# Nanobody replacements at the surface of a PqqD family protein

The target is a PqqD family protein from Streptomyces.

Target sequence: MPAEVHGRAVPRHGLEVRIRSSEGAILLARYDQAYELPEVAAFIWRRIDGTDRVEDIARAVAERYGIDAGTALTDTAEMLAWLLDEELIRLGD

Starting nanobody, numbered sequentially along the chain: QLQLVESGGGLVQAGGSMRLSCAASRNLGSGSMGWHRQAPGKQRELVAKIRLGIKQYADSVKGRFTISRDNTKNTVYLQMNSLKVEDTAVYYCAAKEAETGEEYWGQGTQVTVSS

This is the structural model for those sequences.
């Protein structure tokens, strides 16, 4: 089943995730896997601080990129659901 | 139903390069596409996967392989550089639908790296 991410959920970085920044890019590593994050995913990743809700992060996405709030929420939640499925993040309420 | 067709495999010398292509019979939207490989006597392993612009690689191929996707052609590519004998395997294209989580696999293409 695909993971679900609700607007009220509070994401946190995964415990076993190593983060490398190079020339503004974000590279994540977990076990034997490496992940290259594009600009929007990197922006979302940097706002995962264990305090902001998914809806707060999505609001920042909408403002930063000038897109519709509903679209920003859908896209942000979808990105976070994938990161959750890959255990790159975890959720708390 | 989704069909995945791999192409581009074959024989190559160590240190050489090869590009694999995988065409999907329809648009997958925000679904993932990627490559797995299986060497004789080994379990199938993820090589690279792309979804929502995020590229994922096994550590063993990072820096040598590059995954890319052309959504207008429903095609994913795997550029393999600095090939090693250990990269010898059958490479399988895989895709996963975002809504249903349903997985689809190609029939595989042989890549043989000789020393």
């Amino acid at each position: 089943m695909p993971a679900e991410v609700h607007g009220r959920a509070v994401p946190r970085h995964g415990l076993e995730v190593r983060i490398r920044s190079s020339e503004g890019a974000i590279l994540l590593a977990r076990y034997d896997q490496a992940y290259e994050l594009p600009e929007v995913a990197a922006f979302i990743w940097r706002r995962i601080d264990g305090t902001d809700r998914v809806e707060d992060i999505a609001r920042a996405v909408a403002e930063r990129y000038g897109i519709d709030a509903g679209t920003a929420l859908t896209d942000t939640a979808e990105m976070l659901a994938w990161l959750l499925d890959e255990e790159l993040i975890r959720l708390g309420d | 139903q989704l069909q995945l067709v791999e192409s581009g495999g074959g024989l190559v010398q160590a240190g050489g390069s090869m590009r694999l292509s995988c065409a999907a019979s329809r648009n997958l939207g925000s679904g993932s596409m990627g490559w797995h490989r299986q060497a004789p006597g080994k379990q199938r392993e993820l090589v690279a996967k792309i979804r929502l612009g995020i590229k994922q690689y096994a550590d063993s191929v990072k820096g040598r392989f590059t995954i890319s996707r052309d959504n207008t052609k429903n095609t994913v590519y795997l550029q393999m550089n600095s090939l090693k004998v250990e990269d010898t395997a059958v490479y399988y294209c895989a895709a996963k639908e975002a809504e249903t989580g349903e997985e689809y696999w190609g029939q595989g293409t042989q890549v043989t790296v000789s020393s």

All structures here are computed, and every binding outcome is inferred from them rather than measured.

## CDR2 along the target's strand and helices

Round 1 modifies the binder through Tyr57Phe in CDR2, and its predicted affinity holds steady. Both residues form a backbone hydrogen bond with target Ala34 and rest against target Glu36, so the tyrosine hydroxyl appears dispensable. The starting design remains the incumbent, the best design so far.

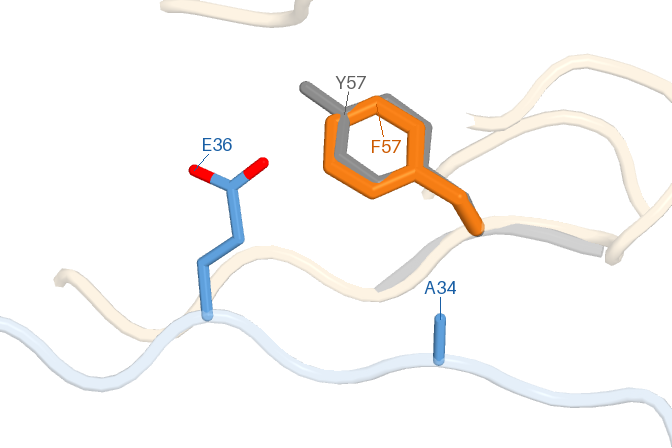
Tyr57Phe beside target Ala34 and Glu36, with the old side chain gray, the new one orange and target residues blue. In every panel, a dashed line is a polar contact in that particular model; the text goes by what most predictions agree on, which may be fewer bonds.

Once Lys55Glu is introduced into CDR2 in round 2, the binder is predicted to bind far more loosely. The backbone hydrogen bond to target Glu36 survives, but two negative side chains now lie close together. Their repulsion probably explains the loss, and Lys55 stays.

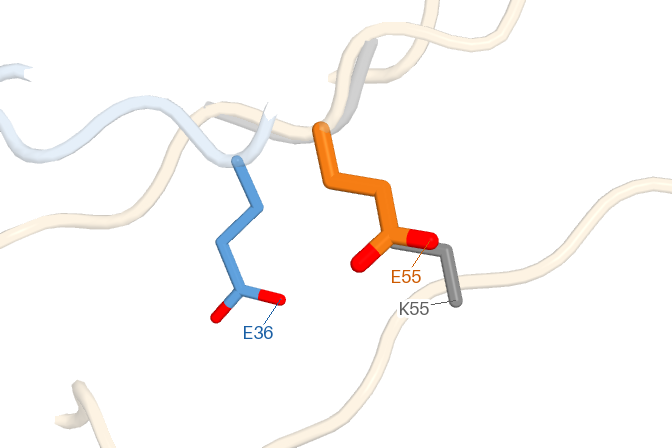
Lys55Glu beside target Glu36.

Following Ile54Phe and Tyr57Phe in round 3, the complex shows greatly impaired predicted binding. In the incumbent, Ile54 of CDR2 nestles among target Tyr35, Pro38, Ala41, Met79 and Trp82, whereas the variant cannot be placed reliably. Tyr57Phe alone is neutral, which implicates Ile54Phe: its rigid ring may be too large for this hydrophobic pocket. Neither replacement is kept.

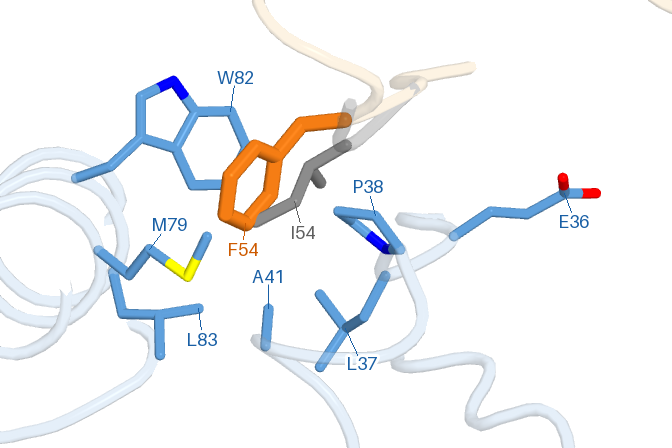
Ile54Phe among target residues including Pro38, Ala41, Met79 and Trp82.

Round 4 alters CDR2 through Arg51Lys and Gln56Val, and predicted affinity rises. Lys51 lies against target Trp82, as arginine does. Val56 gives up glutamine's hydrogen bonds to target Gln33 and Tyr35 and instead packs against both, as well as Trp82. A small nonpolar group may suit this aromatic surface, although neither replacement is tested alone. Both enter the incumbent.

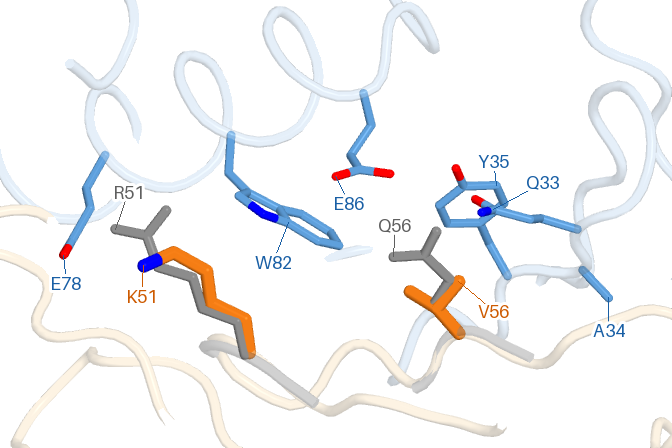
Gln56Val and Arg51Lys with target residues including Gln33, Tyr35 and Trp82.

With Ala58Val in CDR2 in round 5, the binder is expected to bind more tightly. Alanine and valine both only graze target Asp32, so the contacts do not explain the gain. Val58 is carried forward.

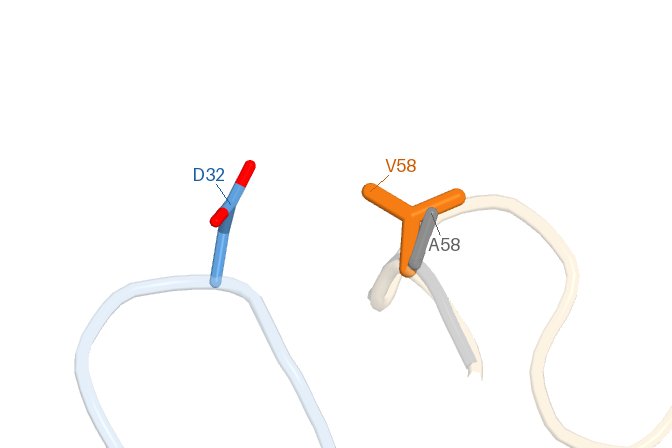
Ala58Val beside target Asp32.

Following Lys55Arg in round 6, modelled binding is essentially unchanged. Arginine keeps the backbone hydrogen bond to target Glu36 and adds a salt bridge to it. Together with round 2, this suggests that avoiding repulsion matters more here than gaining an ion pair. The incumbent retains Lys55.

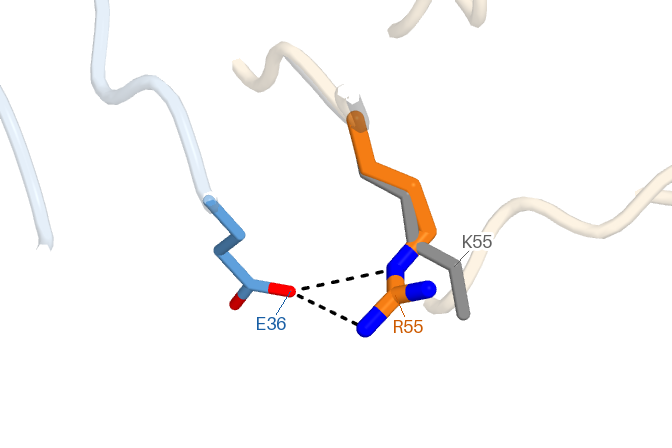
Lys55Arg beside target Glu36.

Round 7 changes CDR2 through Leu52Arg, and predicted affinity falls sharply. Leucine's packing against target Glu78 and Met79 gives way to a salt bridge with Glu78. Binder Ser30 loses its hydrogen bond to that glutamate, and binder Ile54 trades contact with target Tyr35 for Leu37. The ion pair apparently cannot make up for the lost nonpolar packing, and Leu52 stays.

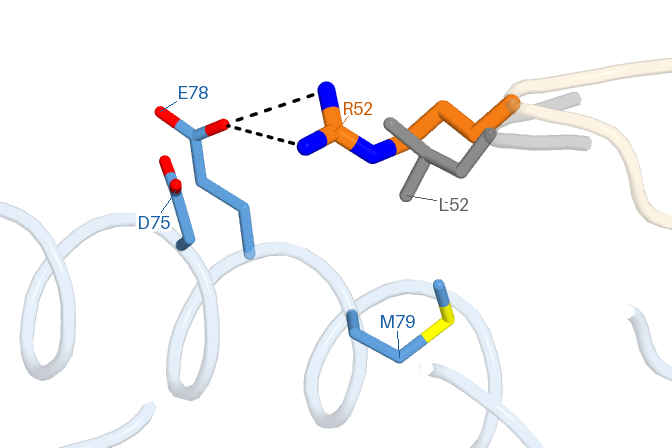
Leu52Arg with target Asp75, Glu78 and Met79.

## CDR3 and the target's amino terminus

Once Glu99Ile is placed in CDR3 in round 8, the binder is predicted to bind much as before. Glutamate only brushes target Pro2, and isoleucine makes similarly faint contact with target Met1 and Pro2. The position seems too peripheral for its charge to matter, and the incumbent stands.

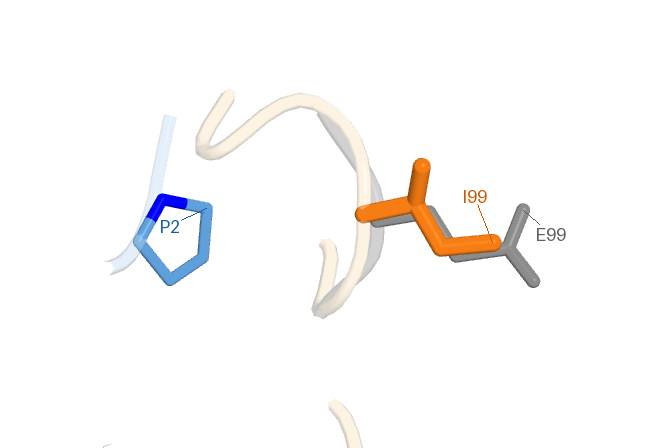
Glu99Ile beside target Pro2.

Following Ala98Ser in CDR3 in round 9, computed binding stays about level. Either residue sits at the fringe of target Pro2 and Glu78, and the added hydroxyl gains no hydrogen bond to the target. Ala98 is retained.

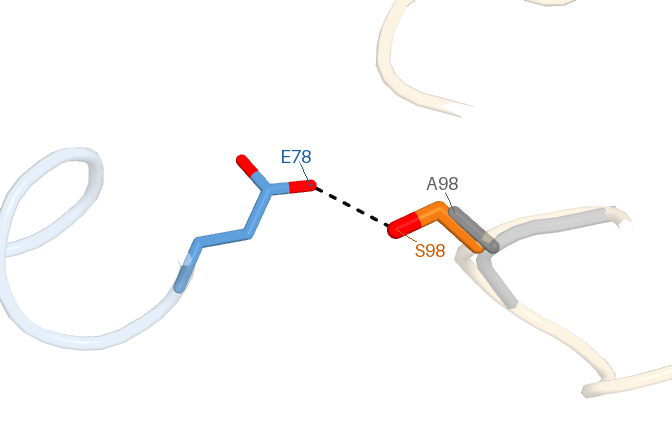
Ala98Ser beside target Glu78.

## CDR2 around target Trp82 and the adjoining strand

Round 10 modifies CDR2 through Lys51Ile and Gly53Tyr, and predicted affinity drops steeply. In the incumbent, Lys51 leans on target Trp82 and Gly53 lightly contacts target Glu36 and Pro38. The variant yields no dependable binding geometry. Tyrosine may crowd a site suited to glycine, or branched isoleucine may fit Trp82 poorly, but the effects cannot be separated. Both are discarded.

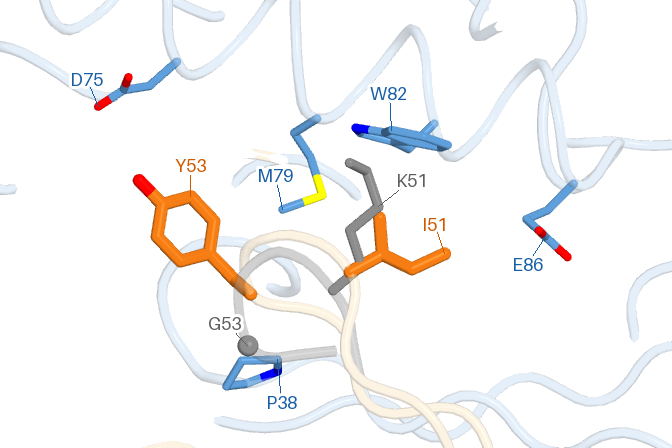
Gly53Tyr and Lys51Ile with target residues including Pro38, Met79 and Trp82.

With Lys49Tyr and Val56Trp in CDR2 in round 11, the binder is expected to bind far more weakly. Tyrosine cannot reproduce the salt bridge from Lys49 to target Glu86, and tryptophan adds considerable bulk where Val56 meets target Gln33, Tyr35 and Trp82. Either could be responsible, and the modelled complex is too uncertain to show new contacts. The incumbent is unchanged.

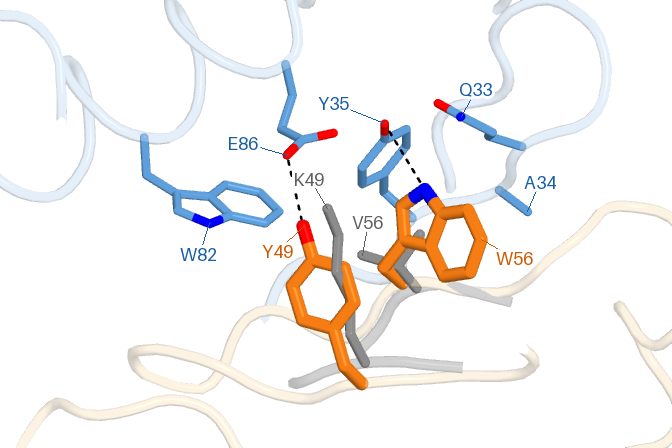
Val56Trp and Lys49Tyr with target residues including Tyr35, Trp82 and Glu86.

Following Lys51Arg and Leu52Tyr in round 12, the complex shows improved predicted binding. The restored Arg51 still lies against target Trp82, while Tyr52 keeps leucine's contacts with target Glu78 and Met79 and also reaches Trp82. Binder Ser30 loses its hydrogen bond to Glu78, and binder Val56 no longer meets Trp82. The ring's broader coverage plausibly outweighs these losses, though its effect is not isolated. Both replacements join the incumbent.

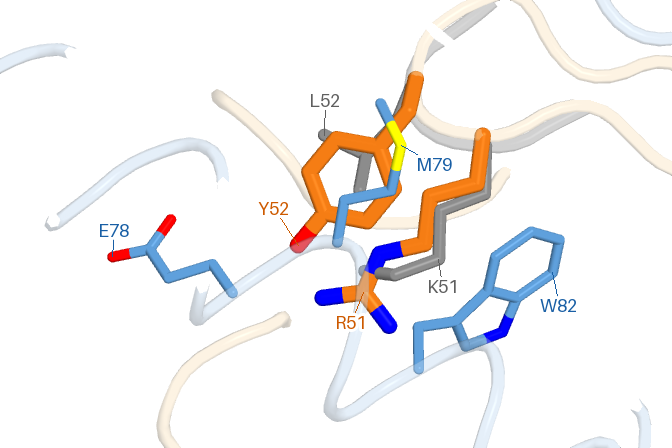
Leu52Tyr and Lys51Arg with target Glu78, Met79 and Trp82.

Round 13 alters the binder through Tyr52Val and Tyr57Trp, and predicted affinity falls far below the incumbent's. Val52 holds on to target Met79 but loses Glu78 and Trp82. Trp57 preserves the backbone bond to target Ala34 and the contact with Glu36, and now packs against Ala34, which binder Lys62 ceases to do. Binder Ser30 and Val56 regain their lost contacts, and Ile54 exchanges target Tyr35 for Met79. Reduced coverage at position 52 may drive the decline, but the bulky Trp57 could contribute. Neither is kept.

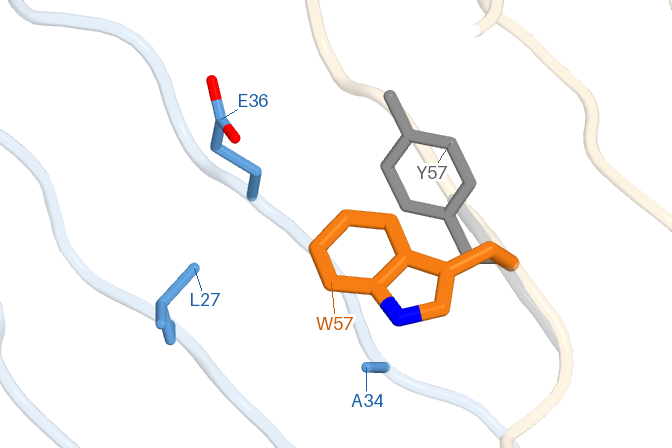
Tyr57Trp with target Leu27, Ala34 and Glu36.

Once Gly53Thr and Val56Thr are introduced in round 14, the binder is predicted to bind much more loosely. No trustworthy arrangement of the complex emerges. Thr56 brings a hydroxyl to where valine meets target Gln33 and Tyr35, while Thr53 adds a branched side chain near target Glu36 and Pro38. As in round 10, losing glycine may strain or crowd the loop, but a second replacement again obscures the cause. The incumbent stands.

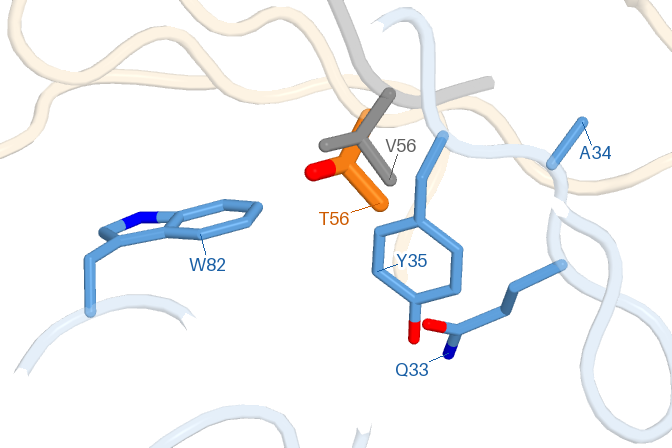
Val56Thr with target Gln33, Ala34, Tyr35 and Trp82.

Following Tyr57Ile in CDR2 and Glu99Ile in CDR3 in round 15, modelled binding is about the same. Ile57 loses the packing against target Glu36 but retains the backbone bond to Ala34, and position 99 still only skims target Pro2. The main chain at position 57 appears to matter more than the ring. Neither replacement is carried forward.

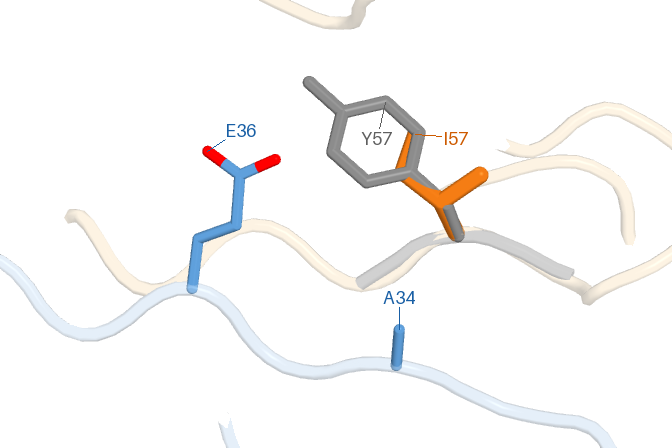
Tyr57Ile beside target Ala34 and Glu36.

Round 16 modifies the binder through Tyr52Glu, and predicted affinity falls. The contacts with target Glu78, Met79 and Trp82 disappear, leaving a glancing approach to Pro38, and binder Ile54 swaps target Tyr35 for Met79. Lost packing probably accounts for the decline, perhaps compounded by repulsion from Glu78. Tyr52 stays.

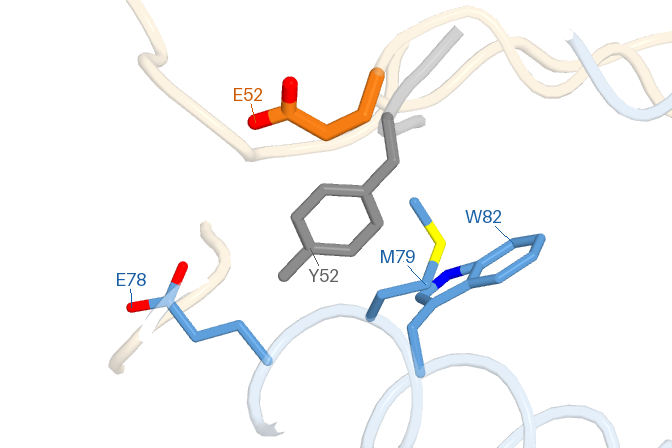
Tyr52Glu with target Glu78, Met79 and Trp82.

## The whole interface

The best design is the incumbent from round 12, which differs from the start by Leu52Tyr, Gln56Val and Ala58Val. It is predicted to bind far better than the starting nanobody, and its interface is modelled with confidence.

Final sequence: QLQLVESGGGLVQAGGSMRLSCAASRNLGSGSMGWHRQAPGKQRELVAKIRYGIKVYVDSVKGRFTISRDNTKNTVYLQMNSLKVEDTAVYYCAAKEAETGEEYWGQGTQVTVSS

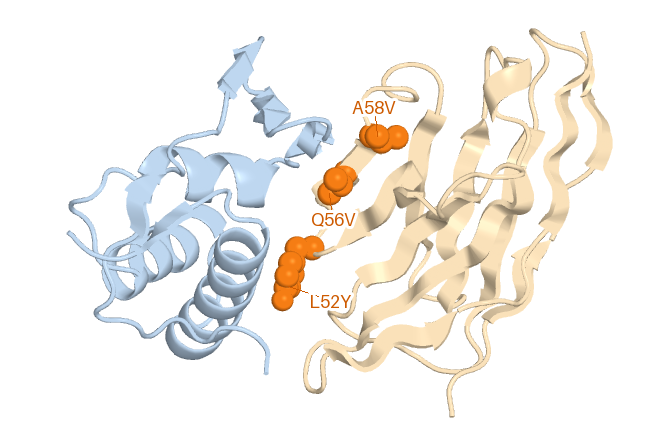
The final complex, with the target pale blue, the binder pale orange and side chains that differ from the start as orange spheres.

The predictions favor a binder that pairs its backbone with the target's strand and adjoining loop: binder Lys55, Tyr57 and Asp59 bond to target Glu36, Ala34 and Asp32, respectively. Beside this pairing, they favor closely fitted nonpolar contacts. Binder Ile54 fills the pocket formed by target Tyr35, Leu37, Pro38, Ala41 and Trp82, aromatic Tyr52 covers target Glu78, Met79 and Trp82, and compact Val56 meets target Gln33 and Tyr35. A long basic side chain at binder position 51 also rests on Trp82, while binder Lys49 and framework Lys62 form salt bridges with target Glu86 and Glu36. Valine is preferred to alanine at position 58 for reasons that remain unclear.

The predictions disfavor a negative charge at binder position 55, either charge at 52 and, most likely, an aromatic ring at 54. Paired replacements also argue for caution about replacing Gly53 or Lys49, shrinking residue 52, or using isoleucine at 51, threonine at 56 or tryptophan at 56 or 57. Phenylalanine or isoleucine at 57 and the tested CDR3 replacements make little predicted difference.